Reading a minibinder interface on L-dopachrome isomerase

A lysine sits in a surface loop of L-dopachrome isomerase, its positive charge close to the target's N-terminal methionine and a patch of aromatic side chains. A helical minibinder of 94 residues lies across this site.

Target sequence: MPVIHTHVSTPLSAEQRERIKTAYGQAITAVPGKSEGWLMCPFESDMPIYFAGDDSKPAAYVEVNVFGSDVPRSAWEQLTQSIMKALNEELGIPNDRTYIRYTATTDWGWNGSNF

Starting binder: SLAELERRLARQLRELREKASGSREAVARIEERIEREFAEHGRGSLPALEAIASSGEINDDLEEVMMKDHGLARLADQIGVTIYRMAEEARREQ

In silico complex, binder last:
Amino acid sequence: MPVIHTHVSTPLSAEQRERIKTAYGQAITAVPGKSEGWLMCPFESDMPIYFAGDDSKPAAYVEVNVFGSDVPRSAWEQLTQSIMKALNEELGIPNDRTYIRYTATTDWGWNGSNF
Amino acid sequence: SLAELERRLARQLRELREKASGSREAVARIEERIEREFAEHGRGSLPALEAIASSGEINDDLEEVMMKDHGLARLADQIGVTIYRMAEEARREQ
């Protein structure tokens, strides 16, 4: 049960969003026991993002939330490479203006109940 | 060690099979895929463990276990982590 919630300061065309979503679906398998079949990918674009007080260049903020515990750090490292590659290739967002936060929790609800 | 992780995986899969109710078919597919990779590449081999750890189909089935048997979600998560760590350990021992 993974979520990749993407916030970017750039425009995001439907075609760019589709390609990023596809890259995310392939990338999420690096996380133990996760697949695209249960992946949620919210996108927010055209939003002001100041990094170091500067909004004149593209930036991204990504939240990766998964059901789980003890996710190996190397799984997160692989996901960082894939996410930053996708955002750079599609949107021109530099890696040094992209933050990704990783969270794992077993406190998760779906379909009217919790796990 | 890889031997310790393999014993852990065996215990976790046995518990999953014993406790599964709505997810029995998904559990069976997970076990079948693991055994197929071990038969093809050698049990505990790096190629087998990498194939298992990166398998989108095993990951789909682990999430199906979570969705169909919510009380097994933590065990299914632990199995995914154990598989991943086995591949890591096999790389280290190579």

A structure prediction model supplies every structure and binding outcome here, and none has been measured. Each mutant is compared with the parent sequence, the best design up to that point. Replacements are always in the binder, whose helices 4 and 5 face the target.

1. What does D60N/H70F do to the starting binder? Prediction: the mutant binds better and becomes the parent sequence. In helix 4, N60 keeps the aspartate's hydrogen bond to target S35. In helix 5, F70 gives up the histidine's hydrogen bond to target S113 but lies against target W110, S113, N114 and F115. A nonpolar ring plausibly suits this aromatic patch, though either replacement could supply the gain.

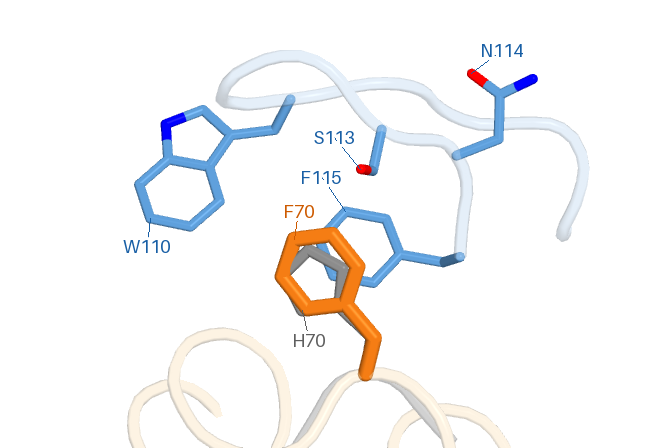
H70F beside target W110, S113, N114 and F115, with the old side chain gray, the new one orange and target residues blue. Dashes in these pictures mark polar contacts in a single prediction; only those that persist from model to model count as bonds in the text.

2. How does M67E/E88H fare? Prediction: it is far less likely to bind, by the model. Binder M67 nestles among target M1, W38, W110 and F115, whereas glutamate reaches only the tryptophans. H88 also loses the hydrogen bond to target S74. Putting a charge in a hydrophobic pocket is probably costly, but the two effects are not separated.

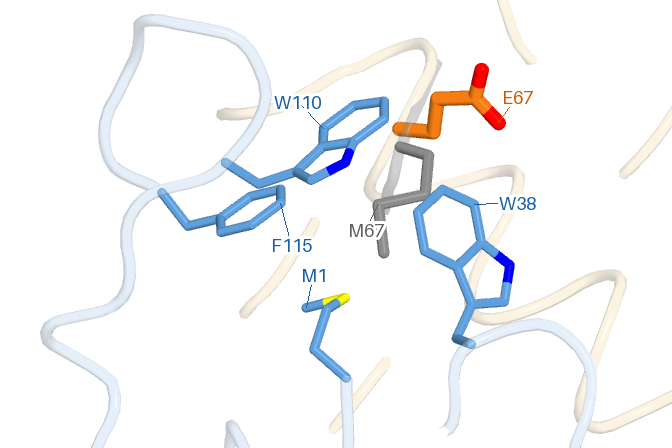
M67E with target M1, W38, W110 and F115.

3. What happens with G56E, in helix 4? Prediction: affinity rises, and the replacement is kept. Glycine hardly reaches target T29 and S35. Glutamate rests against both and hydrogen bonds to the backbone of target E36, so the benefit likely comes from spanning a gap with a polar side chain.

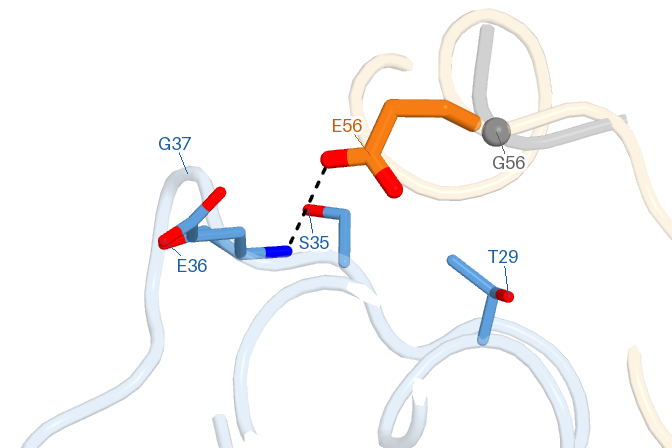
G56E with target T29, S35, E36 and G37.

4. And A73G, in helix 5? Prediction: binding is severely impaired. The alanine's methyl group sits against target F67 and F115, while glycine only grazes F67. Binder R74 gains a hydrogen bond to target T106, evidently too little to compensate. Glycine probably leaves a cavity and may also loosen the helix.

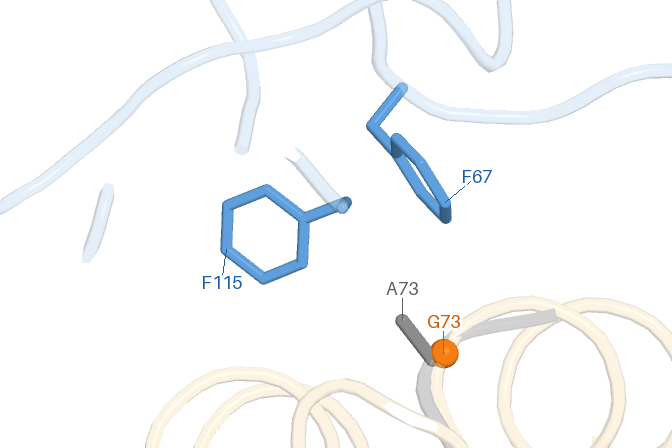
A73G with target F67 and F115.

5. What comes of P47E/A53K/E93Q? Prediction: this mutant binds better, and all three replacements are carried forward. Positions 47 and 93 have no lasting contact with the target before or after. In helix 3, K53 brushes target T29, as alanine did, and now target Q78 too. The contacts do not explain the improvement.

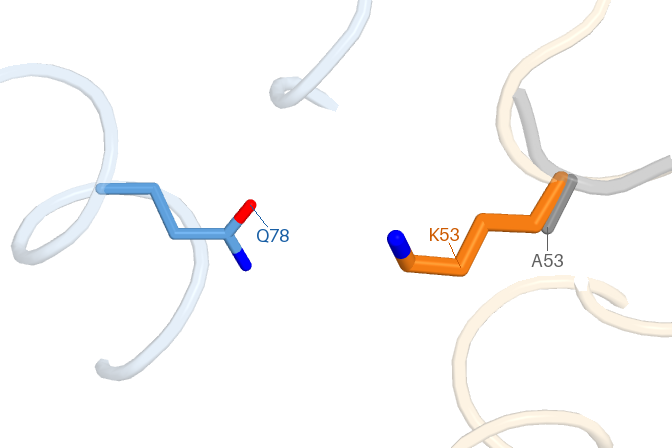
A53K with target Q78.

6. Where does E56R/R85Q lead? Prediction: affinity falls. R56 forms a salt bridge with target E36 but gives up the bond to its backbone and the contacts with target T29 and S35. Q85 leaves target P72, and binder E88 loses its hydrogen bond to target S74. The new charge pair apparently does not cover these losses.

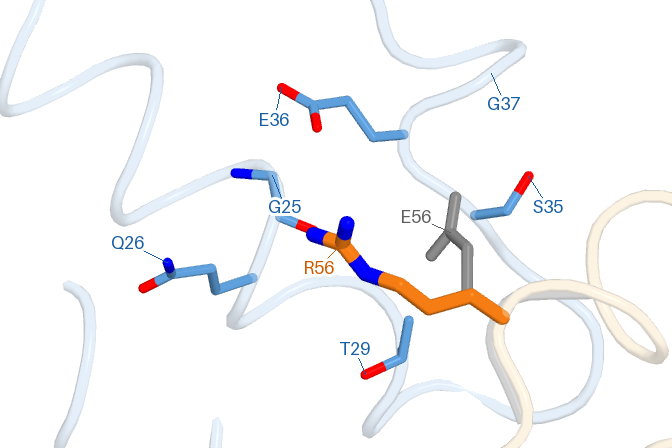
E56R with target G25, Q26, T29, S35, E36 and G37.

7. What if helix 4 carries N59E/E63Q? Prediction: the design binds much worse. In the parent sequence, N59 hydrogen bonds to the backbone of target K34, while E63 lies along K34 and bonds to the backbones of target M1 and S35. All of this disappears, although Q63 retains a hydrogen bond to S35 and contact with target W38. Binder E56 loses its hold on target S35 and E36 as well. Despite a new bond from binder R85 to the backbone of target D70, moving the charge seems to unravel a connected network.

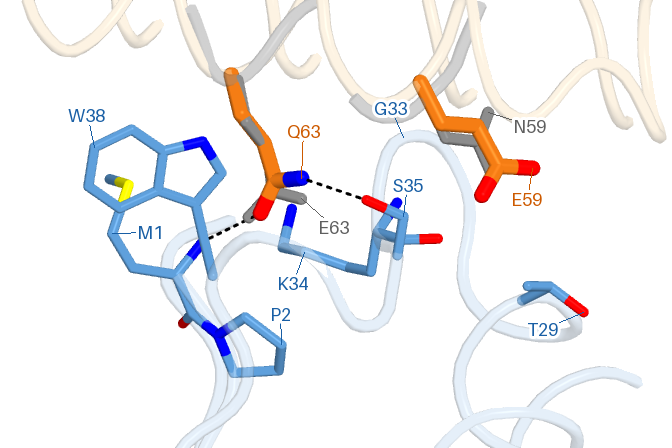
E63Q and N59E with target M1, T29, G33, K34, S35 and W38.

8. How does the model judge D77E/R85E, both in helix 5? Prediction: affinity drops sharply. Binder D77 makes a salt bridge with target K34 and a hydrogen bond to the backbone of target S69. Glutamate has the same charge but makes neither, suggesting that length matters here. E85 also leaves target P72, and binder E88 releases target S74. New hydrogen bonds from binder E56 and N60 do not rescue the pair.

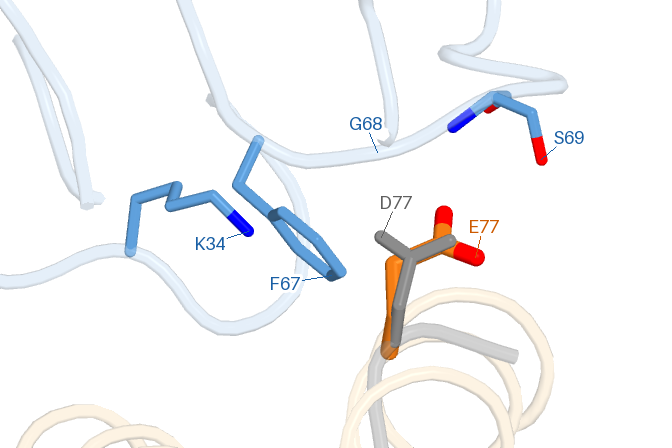
D77E with target K34, F67, G68 and S69.

9. What is the effect of Y84K, further along helix 5? Prediction: the mutant is much less likely to bind, and the model cannot place it with confidence. Tyrosine lies against target P32, P72 and A75 and hydrogen bonds to target S74, Q78 and the A75 backbone. A flexible, charged lysine presumably cannot replace both the flat ring and its hydroxyl.

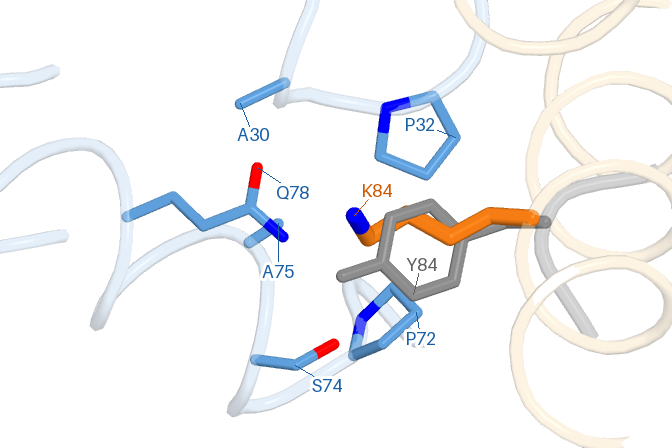
Y84K with target A30, P32, P72, S74, A75 and Q78.

10. What about E63F/E88D? Prediction: binding is greatly impaired. F63 touches target M1 and W38, but its ring cannot make the glutamate's hydrogen bonds, and binder E56 again slips from target S35 and E36. The shorter D88 no longer bonds to target S74. Nonpolar contact looks a poor substitute at position 63, although D88 may share the blame.

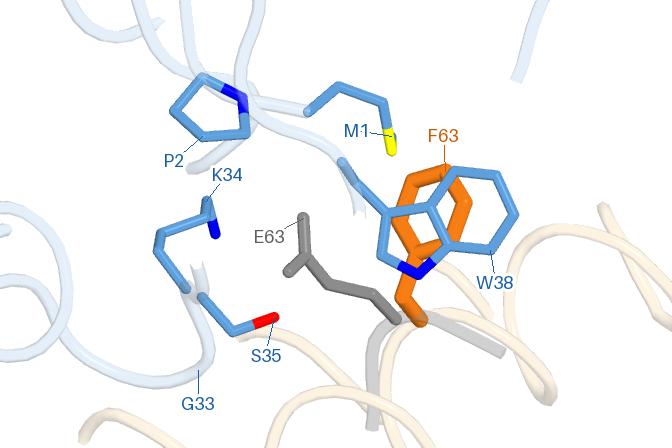
E63F with target M1, P2, G33, K34, S35 and W38.

11. How do the two leucines of E56L/V81L perform? Prediction: the mutant binds far worse. L56 keeps contact with target T29 but loses target S35 and the E36 backbone. L81 extends beyond target P32 to D70 and P72. Meanwhile, binder D77 gains a hydrogen bond to target S69 but loses its salt bridge to K34, and binder N60 and R85 lose their partners. The extra bulk at 81 may displace neighbours, or the lost polarity at 56 may be responsible.

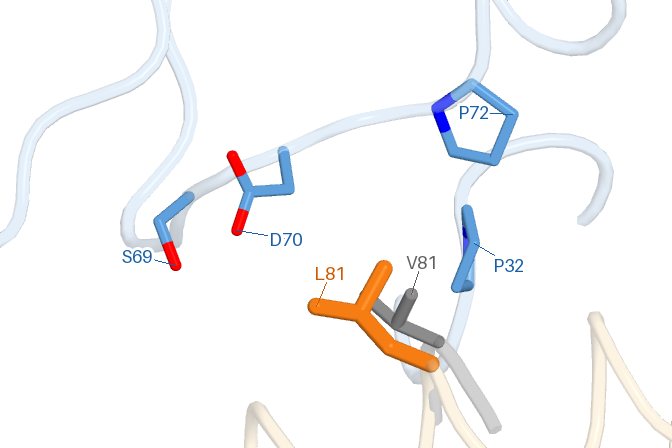
V81L with target P32, S69, D70 and P72.

12. What follows from L62F/F70W? Prediction: the design is less likely to bind. Position 62 only skims target G33 with either side chain. W70 still meets target W110, S113 and F115 but loses N114. The fused rings may fit less neatly, though an effect of F62 within the binder cannot be excluded.

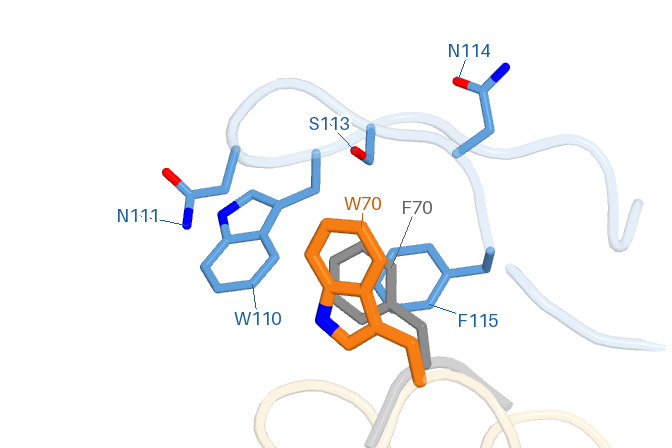
F70W with target W110, N111, S113, N114 and F115.

13. How does N59K/N60A compare with the parent sequence? Prediction: affinity falls steeply. K59 abandons target G33 and K34 for the backbone of target T29, and A60 cannot hydrogen bond to target S35. Binder E56 and E63 lose their bonds to the backbones of target E36 and M1, respectively. Helix 5 gains backbone hydrogen bonds, but these seem unable to offset the weakened grip of helix 4.

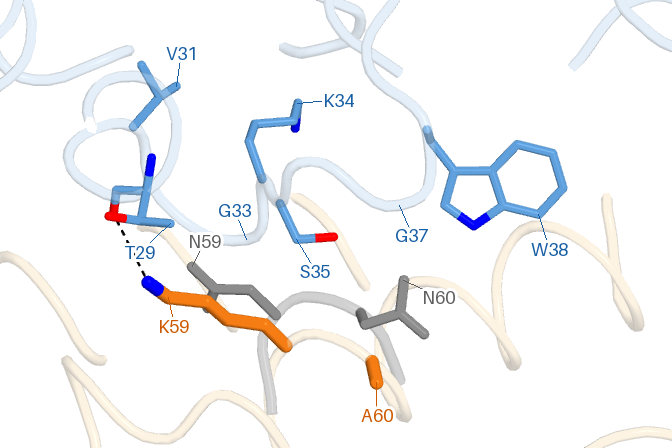
N59K and N60A with target T29, G33, K34, S35, G37 and W38.

14. What does E56N/N60E bring? Prediction: it impairs binding. N56 makes only glancing contact with target T29 and S35 and misses the E36 backbone, while E60 loses the hydrogen bond to target S35. Both remain polar, so the likely problem is reach: too short at 56, too long at 60, or both.

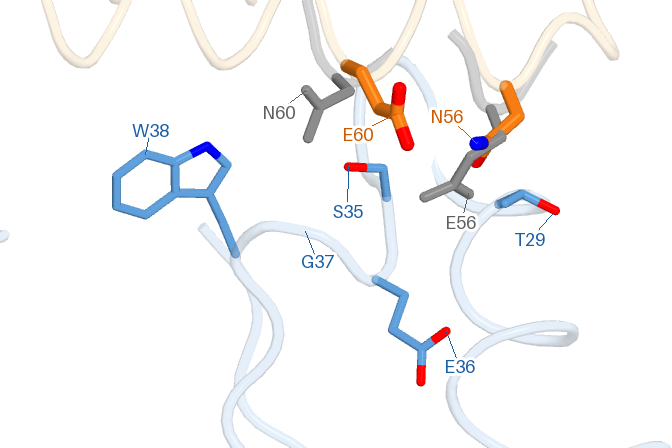
E56N and N60E with target T29, S35, E36, G37 and W38.

15. What does a hydroxyl do in F70Y? Prediction: binding is essentially unchanged, and the parent sequence keeps F70. Tyrosine preserves the ring's contacts and adds a hydrogen bond to the backbone of target W110. That bond may merely repay the cost of stripping water from the hydroxyl.

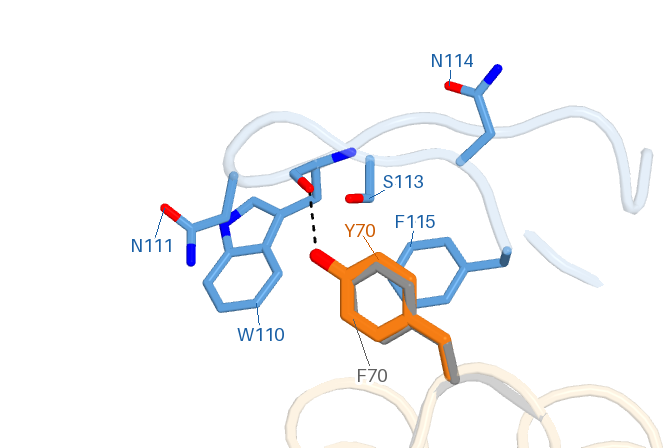
F70Y with target W110, N111, S113, N114 and F115.

16. How does R74S/D77Q turn out? Prediction: the mutant is far less likely to bind, with no reliable placement on the target. In the parent sequence, R74 leans on target T106 and D77 pairs with target K34. Serine is much shorter than arginine, and neutral glutamine cannot form a salt bridge. Either loss could matter, but the new contacts are unknown.

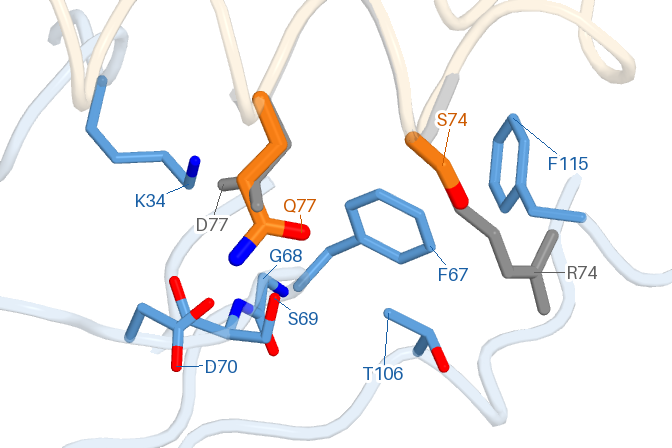
D77Q and R74S laid onto the parent sequence's pose, with target K34, F67, G68, S69, D70, T106 and F115.

17. What results from N59D/E63L? Prediction: binding is much worse. D59 touches target G33 but loses the bond to the K34 backbone, perhaps because it lacks asparagine's hydrogen bond donor. L63 retains only target W38. As with glutamine and phenylalanine at 63, binder E56 comes away from target S35 and E36, which suggests that E63 helps seat this stretch of helix.

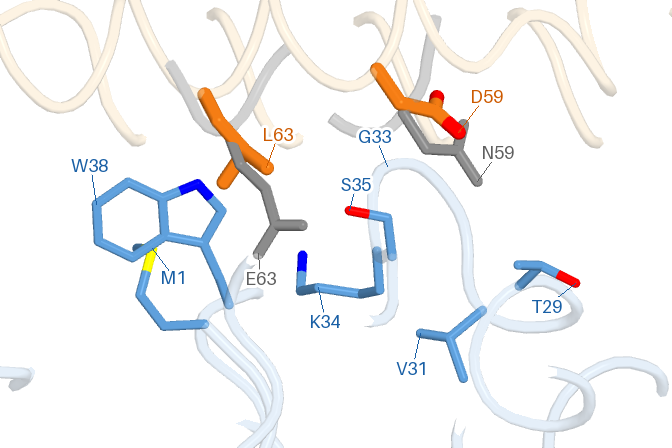
E63L and N59D with target M1, T29, G33, K34, S35 and W38.

18. Where does M67L/R85Y leave the design? Prediction: affinity falls. L67 meets target M1, W38, W110 and F115 just as methionine does, and Y85 keeps contact with target P72. The contacts offer no explanation, though branched leucine might fill the pocket less comfortably.

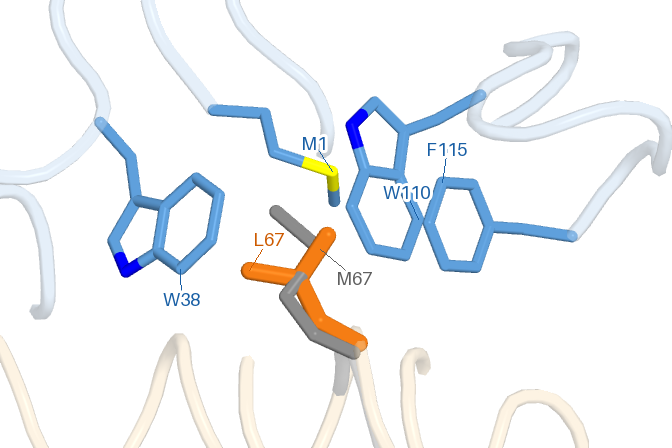
M67L with target M1, W38, W110 and F115.

19. What happens with S23G/E56Q? Prediction: binding improves, and both replacements join the parent sequence. Position 23, in a binder loop, has no steady contact either way. Q56 gives up contact with target S35, keeps T29 and the E36 backbone bond, and adds a bond to the backbone of target G25. Binder N59 now touches target S35, and binder N60 bonds to target W38. An amide that both donates and accepts hydrogen bonds plausibly suits this spot, though G23 may contribute.

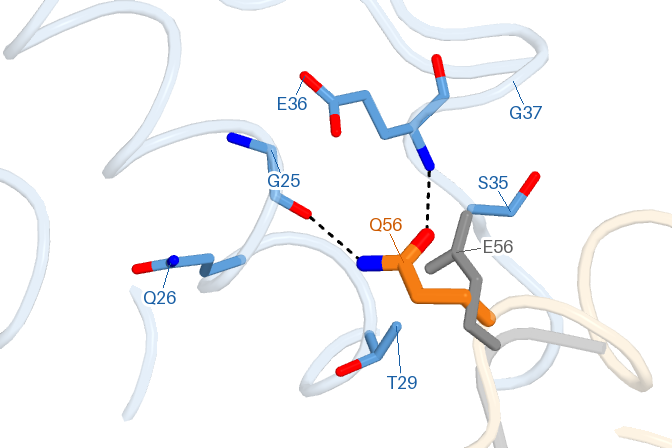
E56Q with target G25, Q26, T29, S35, E36 and G37.

The best design overall is mutant 19, which differs from the start by S23G/P47E/A53K/G56Q/D60N/H70F/E93Q. It is predicted to bind far better than the starting binder, with a confidently modelled interface.

Final binder: SLAELERRLARQLRELREKASGGREAVARIEERIEREFAEHGRGSLEALEAIKSSQEINNDLEEVMMKDFGLARLADQIGVTIYRMAEEARRQQ

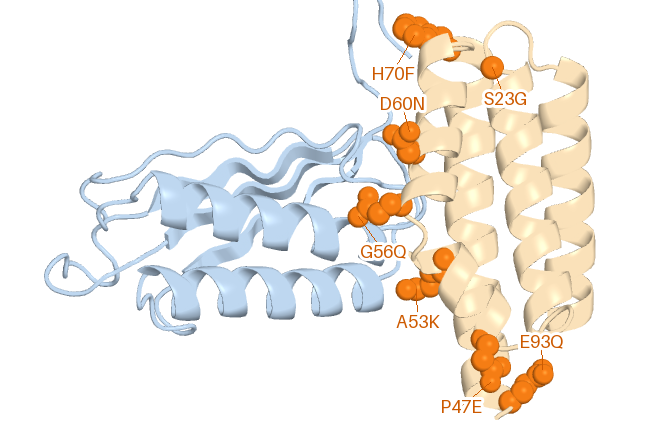
The final complex, with the target pale blue, the binder pale orange and side chains that differ from the start shown as orange spheres.

What does this target want from a binder? Along the target loop from G33 to W38, the predictions favor polar side chains of particular lengths: glutamine or glutamate at binder position 56, asparagine at 59 and 60, and glutamate at 63. From helix 5, they favor aspartate at 77, paired with target K34.

Against target M1, W38, F67, W110 and F115, they favor methionine at 67, phenylalanine or tyrosine at 70, and alanine at 73, alongside M66, which is never varied. Near the target's prolines they favor tyrosine at 84, with binder V81, R85 and E88 retained, as is R74 beside target T106.

The clearest things to avoid, by the model, are glycine at 73 and lysine at 84, each tested alone. Paired replacements also argue against a charge at 67, against removing the charge at 63 or 77, and against lengthening 77. An added salt bridge or hydrogen bond is not enough by itself: the predictions favor additions that leave the existing network in place.